The target is a bacterial DUF5320 domain-containing protein.

Target sequence: MGRFEATLDQQQIQHGYSLLKLMEHLDHEMAVLNQQRLQEGLEEQERSRLTRVKRSHLRKIQDCIAELENSGFNQWLLERRLT

Starting nanobody, numbered sequentially along the chain: EVQLVESGGRLVRTGGSLRLSCAASGYKGGIAIVGWFRQAPGKEREVVAAILSLLGTTWYADSVKGRFTISRDNAKNTVYLQMNSLKPEDTAVYYCARQSGLGGRRFTAENIDYWGQGTQVTVSS

Modelled complex:
């Protein structure tokens, strides 16, 4: 019963993986931004710019999370990896 | 480079509660499955619970559903296993495990990229 409900078509699967890859990219860029923001001598204007870029990345990650959950991709993925 | 350190295992009575922690160092981020395995004497390691990093979706083995809760604190790079209503059959060494990436491999002992050293949980009658 639960396996039948977790079935996704190929386009849904491809889209889900594309969102995960985007999230991994954004997460990596977040780590780089965090290091850049800690540099000594950083101008206030540049710090503000990096903060805005970081906030934009966080929003994109949040949008990806919502879309993955809404589509059922996360549960489909876990069921395939753990059952 | 990634290191996982479990803590929190101890002796508890049947019906008791215990929280295990798994702190990660050397962690680079990215999508991963992080979970807990357990190994009772003479048995193979079995997966108990798992969580998708960044996404927060959880999975539980049938034997622990409703009693155990996996959670994460991303700021501390730490994953927790809250264990309630403990039974003698929960006695085991508990291992934190991480499988990185999107490769489609099953989350089984043979496919884990990083293991902790384990923490002993003993549940007395």
């Amino acid at each position: 019963m639960g396996r039948f409900e977790a079935t996704l078509d190929q386009q849904q699967i491809q889209h889900g993986y594309s969102l995960l890859k985007l999230m991994e990219h954004l997460d990596h860029e977040m780590a780089v931004l965090n290091q850049q923001r800690l540099q000594e001598g950083l101008e206030e204007q540049e710090r503000s710019r990096l903060t805005r870029v970081k906030r934009s990345h966080l929003r994109k990650i949040q949008d990806c999370i919502a879309e993955l959950e809404n589509s059922g991709f996360n549960q489909w993925l876990l069921e395939r990896r753990l059952t | 480079e990634v290191q996982l350190v479990e803590s929190g295992g101890r002796l508890v009575r049947t019906g008791g509660s215990l929280r295990l922690s798994c702190a990660a160092s050397g962690y680079k981020g990215g999508i991963a499955i992080v979970g807990w395995f357990r190994q009772a004497p003479g048995k193979e390691r079995e997966v108990v619970a798992a969580i998708l990093s960044l996404l927060g979706t959880t999975w539980y083995a049938d034997s622990v559903k409703g009693r155990f809760t996996i959670s994460r604190d991303n700021a501390k790079n730490t994953v927790y296993l809250q264990m309630n209503s403990l039974k003698p059959e929960d006695t085991a060494v508990y291992y934190c495990a991480r499988q990185s990436g999107l490769g489609g491999r099953r989350f089984t002992a043979e496919n884990i990229d990083y293991w902790g050293q384990g923490t002993q949980v003993t549940v007395s009658s």

All structures and effects described here come from computation, and none has been measured in an experiment.

With the starting nanobody as the baseline, what does V34M + T57V + G104P do, with one mutation in each CDR? It is predicted to be harmless but no improvement, so the baseline stays. Position 34 makes no lasting contact with either side chain. Valine 57 lacks threonine's hydroxyl and gives up the hydrogen bond to target N74, along with contact with Q75. Binder V47 and L52 also lose some packing, while the G103 backbone gains a hydrogen bond to target R81, which may offset the losses.

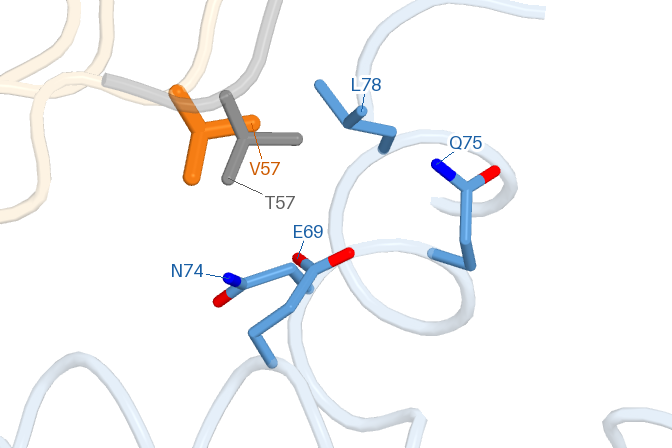
T57V near target E69, N74, Q75 and L78, with the old side chain gray, the new one orange and target residues blue. Only one of the repeated predictions is pictured each time, with dashes for its possible hydrogen bonds; the description keeps to bonds found in a majority of the models.

What happens with G56S, in CDR2? Predicted affinity is about the same, and the mutation is not kept. Neither glycine nor serine engages the target steadily here, so the added hydroxyl has no partner across the interface. Binder L102 picks up a contact with target K21, to no evident benefit.

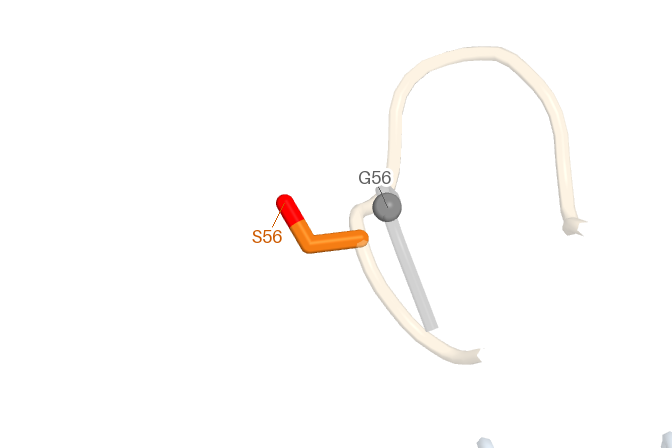
G56S, with no target residue near enough to be drawn.

How does L52Q, also in CDR2, fare? It is a far poorer predicted binder and is dropped. Leucine 52 rests against N74, L77 and L78 in a helical part of the target. The glutamine design cannot be placed reliably, so its contacts are unknown, but a polar amide is probably a poor substitute beside two target leucines.

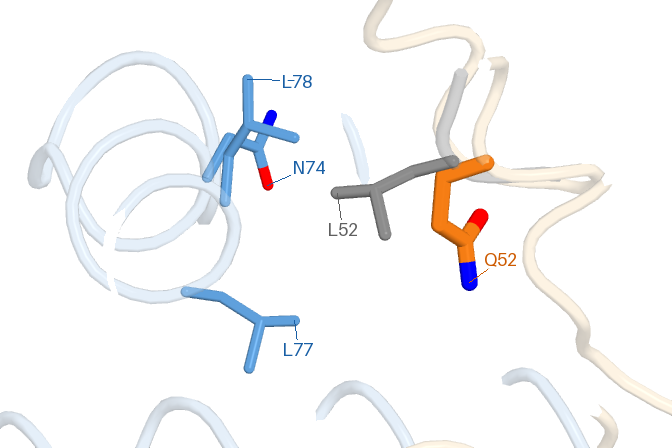
L52Q with target N74, L77 and L78.

What is the effect of I33V, in CDR1? Predicted affinity decreases, so isoleucine stays. I33 lies against target L78 and R81, whereas valine, one carbon smaller, only grazes R81. Binder A50 also loses contact with target L82. The extra reach of isoleucine appears to be needed to fill this space.

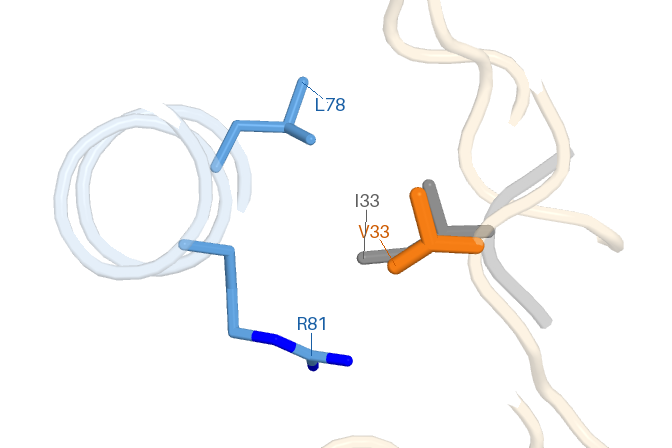
I33V with target L78 and R81.

How does Q99S, in CDR3, compare with the baseline? It outperforms it in silico and becomes the new baseline. Glutamine 99 forms a hydrogen bond with target R81, which the shorter serine hardly reaches, and binder T57 loses its contact with target Q75. These contact changes do not explain the gain.

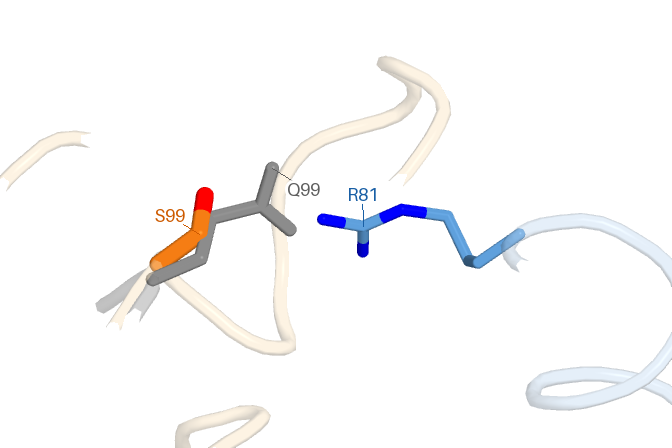
Q99S with target R81.

What does G56S do with S99 in place? The design is about as likely to bind, by the model, and the baseline is unchanged. As before, neither residue at position 56 holds a contact with the target.

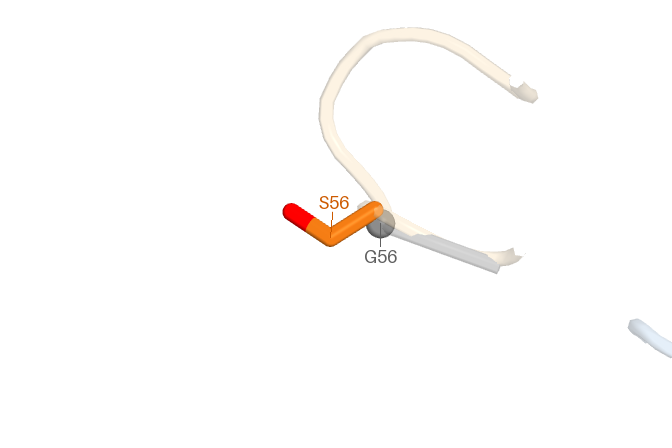
G56S in the S99 background, with no target residue within drawing distance.

What comes of K28T + L54R + S99Q, which alters CDR1 and CDR2 and returns position 99 to glutamine? Predicted affinity increases, and all three mutations enter the baseline. Leucine 54 merely lies against target D27, while arginine forms a salt bridge with it, a more natural match for a carboxylate. Q99 recovers its hydrogen bond to target R81, position 28 has no stable contact either way, and the binder's I31 backbone loses a hydrogen bond to target E24. The salt bridge is a plausible contributor, but no design tests it alone.

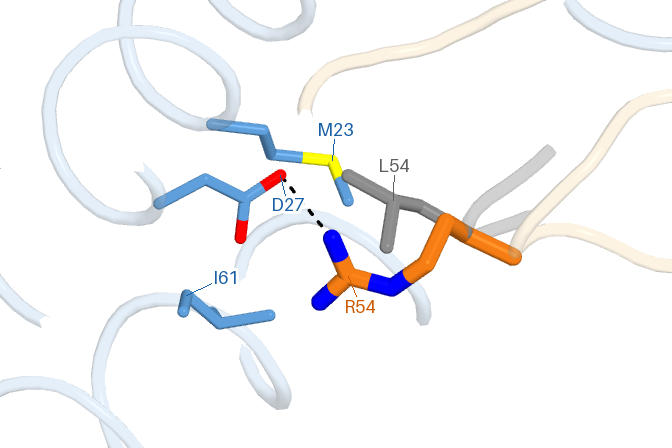
L54R with target M23, D27 and I61.

And what does G56S do on this baseline? It is predicted to be helpful and is carried forward. Where glycine has no steady partner, serine now forms hydrogen bonds to target E69 through both backbone and side chain. Its neighbour L55 moves onto E69 and away from target L68 and N74. The preceding mutations may have repositioned CDR2 enough to bring E69 within reach, which would explain why a twice-neutral mutation now pays off.

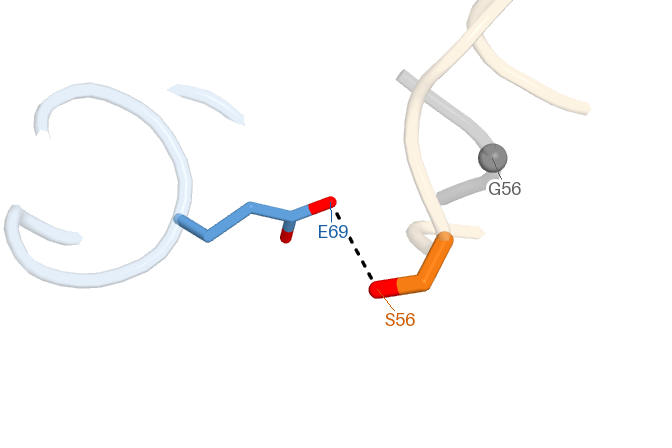
G56S with target E69.

How does G104P, in CDR3, fare by itself? Predicted affinity decreases sharply, and glycine is retained. Both residues only brush target R81, so the differences lie elsewhere. Binder L55 and the S56 backbone let go of target E69, and Q99 loses its bond to R81, although T57 and the L102 backbone gain hydrogen bonds to target N74 and R81, respectively. Proline's rigidity may shift how the nanobody sits. The first design tolerates it, but alongside other mutations and with no E69 bonds to lose.

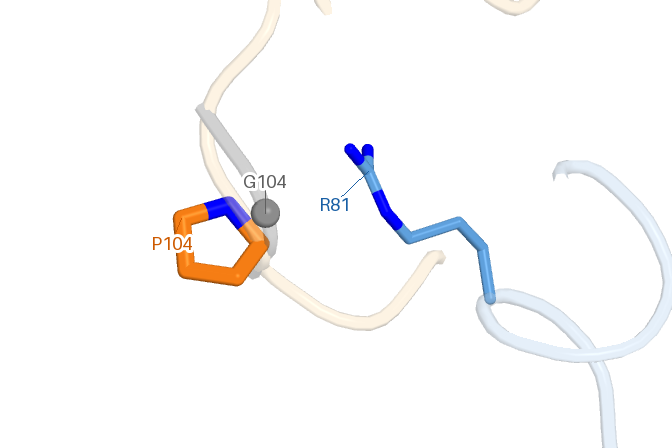
G104P with target R81.

What about T57V alone, in CDR2? It underperforms by a wide margin in silico and is set aside. Valine is nearly the shape of threonine and touches the same target residues, N74, Q75 and L78. Yet binder L55 loses its packing against target E69, and S56 its backbone bond there. The hydroxyl may help hold the loop toward E69, which would fit the tolerance of valine before those contacts form.

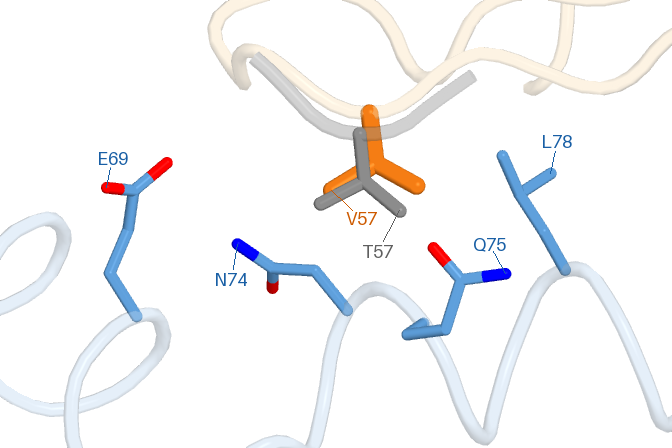
T57V with target E69, N74, Q75 and L78.

What follows from G104D, in CDR3? Predicted affinity hardly moves, so the baseline stands. Glycine only skims target R81, whereas aspartate lies against target R80 and forms a salt bridge with it. The cost of stripping water from the charges, or of replacing a flexible glycine, may cancel the attraction. A new salt bridge need not improve a design.

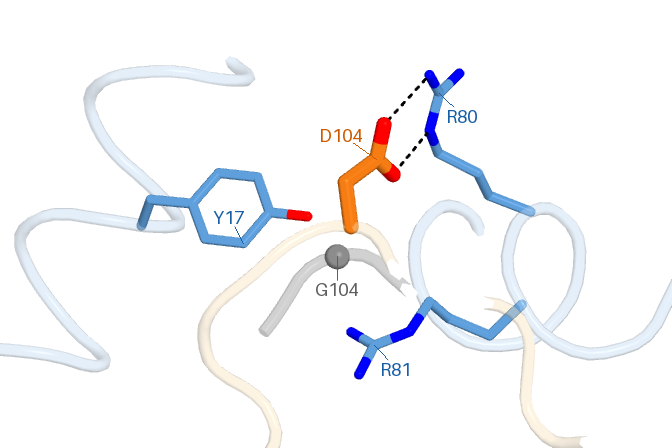
G104D with target Y17, R80 and R81.

How does the nanobody respond to G30R, in CDR1? It becomes much less likely to bind, by the model, and the mutation is rejected. The backbone hydrogen bond from glycine to target D27 gives way to a salt bridge from arginine to target E24. Binder L55 and the S56 backbone also part from target E69, and a backbone bond to target R81 passes from S100 to L102. Accommodating a long side chain here seems to disturb all three loops.

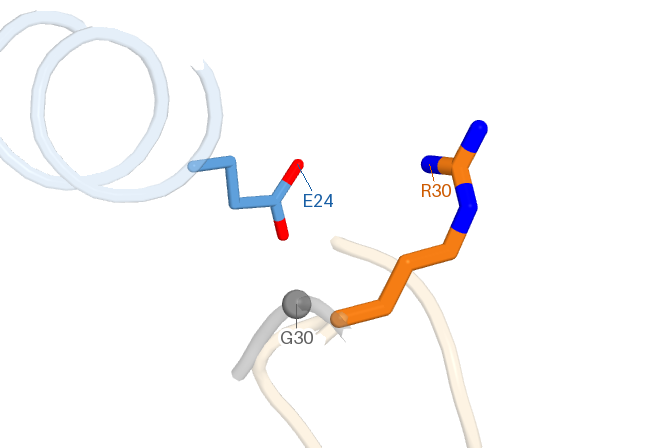
G30R with target E24, the old binder laid onto the new pose.

What does R106W, in CDR3, bring? It is predicted to be very harmful, so arginine stays. R106 rests on target T83 and forms a hydrogen bond to its backbone. Tryptophan spreads over target R80, R81 and T83 but lacks that bond. Binder Q99 and S100 also lose their hydrogen bonds to R81, and L55 leaves target E69. The bulky ring probably disrupts the polar network around R81 at a cost that wider packing cannot repay.

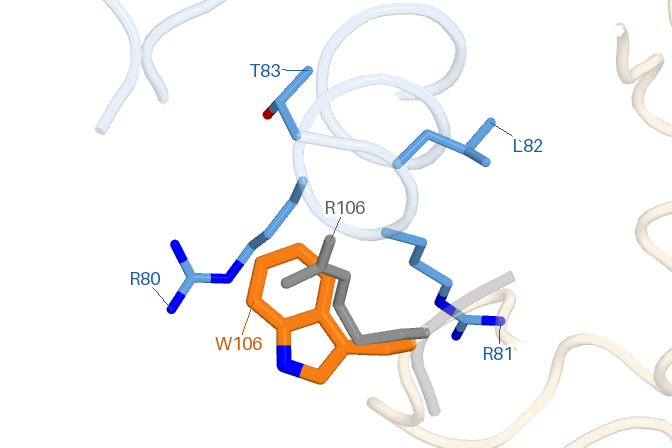
R106W with target R80, R81, L82 and T83.

Where does T57Q, in CDR2, leave the design? It performs about level with the baseline in silico and is not adopted. Glutamine keeps threonine's contacts with target N74, Q75 and L78, the E69 contacts survive, and binder L55 regains target L68. Set beside T57V, this suggests that polarity matters more than exact shape at position 57 in this baseline.

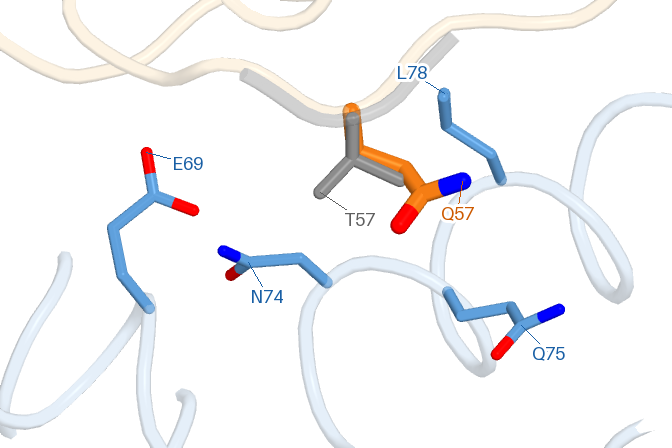
T57Q with target E69, N74, Q75 and L78.

What is the result of Q99D + G104D + R105D, all in CDR3? This is a poorer predicted binder, and the baseline holds. At position 99 the hydrogen bond to target R81 becomes a salt bridge, position 105 keeps its backbone bond to R81, and D104 only grazes target R80 and R81. Meanwhile R81 loses a backbone bond from binder G101 and its packing with F107. The clustered negative charges may repel each other and distort the loop, though no single mutation can be blamed.

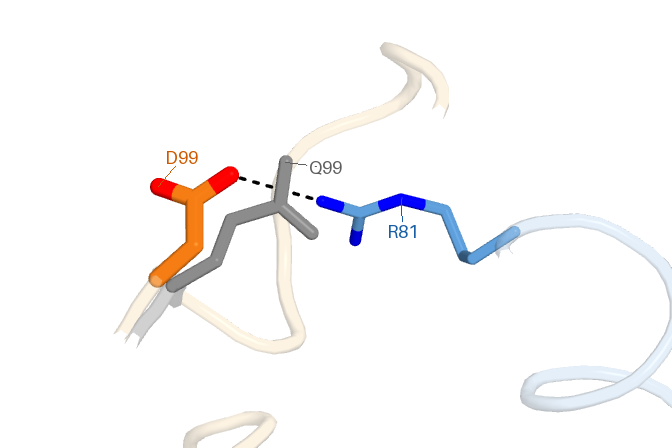
Q99D with target R81.

How does L52Y + L55Y + Q99Y, spanning CDR2 and CDR3, perform? Predicted affinity decreases steeply, and none of the mutations is kept. In the baseline, L52 meets target N74, L77 and L78, L55 meets I65 and E69, and Q99 bonds to R81. No trustworthy arrangement emerges for the tyrosine design, so there are no new contacts to compare. The rings may simply be too large for these sites, but their effects cannot be separated.

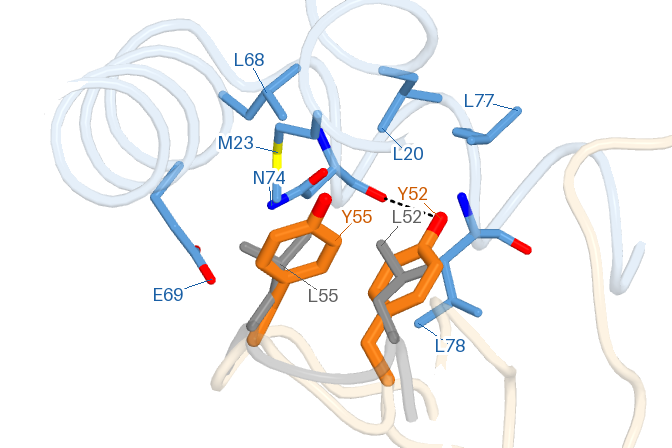
L52Y + L55Y with target L20, M23, L68, E69, N74, L77 and L78.

What does L55W do as a single mutation in CDR2? It underperforms in silico, so leucine remains. Leucine touches target I65 and E69, and tryptophan adds M23, L68, N74 and a hydrogen bond to the I65 backbone. Binder W59 also gains target L78. However, the backbone bonds from G30 to target D27 and from S56 to E69 disappear, as does the contact of L52 with target L77. The large ring seems to win its own contacts at the expense of others.

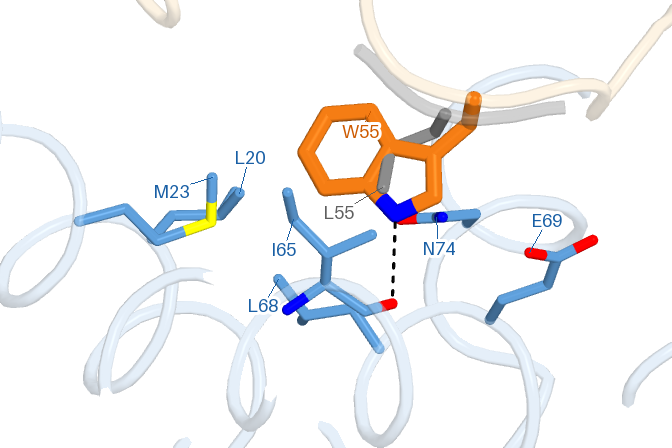
L55W with target L20, M23, I65, L68, E69 and N74.

What happens with Y27R + G30V + R105K, in CDR1 and CDR3? The combination is predicted to be severely harmful and is discarded. Binder Y27 lightly touches target E24, D27 and H28, while arginine finds no lasting partner. Valine 30 trades the backbone bond to target D27 for packing against E24, and lysine 105 preserves the backbone bond to target R81. Binder L55 and the S56 backbone again lose target E69. The resemblance to G30R points toward position 30, although the other mutations may contribute.

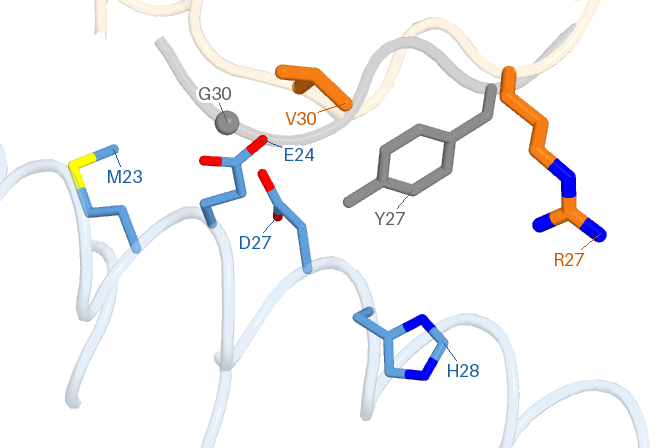
Y27R + G30V with target M23, E24, D27 and H28.

The best design overall differs from the start by K28T + L54R + G56S. It is a far better predicted binder than the starting nanobody, and its interface is modelled with confidence.

Its sequence: EVQLVESGGRLVRTGGSLRLSCAASGYTGGIAIVGWFRQAPGKEREVVAAILSRLSTTWYADSVKGRFTISRDNAKNTVYLQMNSLKPEDTAVYYCARQSGLGGRRFTAENIDYWGQGTQVTVSS

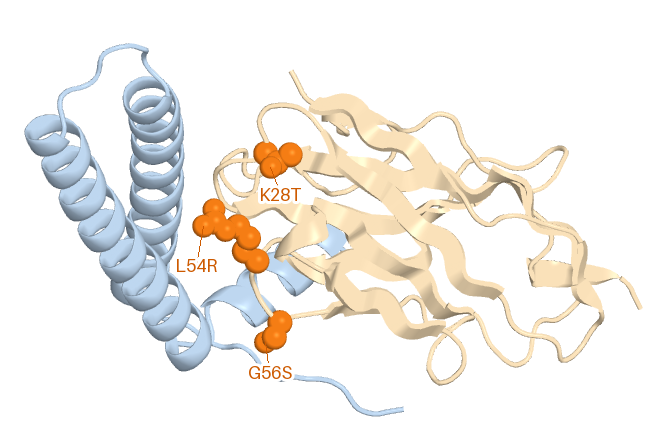
The whole final complex, with the target pale blue, the binder pale orange and the side chains that differ from the start as orange spheres.

Against this target, the predictions favor hydrophobic packing along the helices, held in place by polar contacts. Binder I33 and L52 cover the area around target L78, and both appear to need a full-sized aliphatic side chain. V47, W59 and F107 meet target L82, and I31 and L102 meet target L20, although these binder positions are not varied here.

For the polar contacts, the favored design places arginine at 54 opposite target D27, serine at 56 opposite target E69 and a polar residue, threonine or glutamine, at 57. Serine helps only in the background that includes R54. Glycine 30 supplies a backbone bond to D27, while CDR3 surrounds target R81 with hydrogen bonds, mostly from its backbone, and uses R106 to hold target T83. Position 99 is glutamine in the best design, though serine does better in the starting background.

The predictions argue against making 52 polar, shortening 33, adding bulk at 30, putting tryptophan at 55 or 106, or crowding CDR3 with aspartates. Once the E69 contacts exist, they also disfavor valine at 57 and proline at 104. Extra packing or a new salt bridge tends to be a poor trade when it loosens the existing hold on target D27, E69 or R81.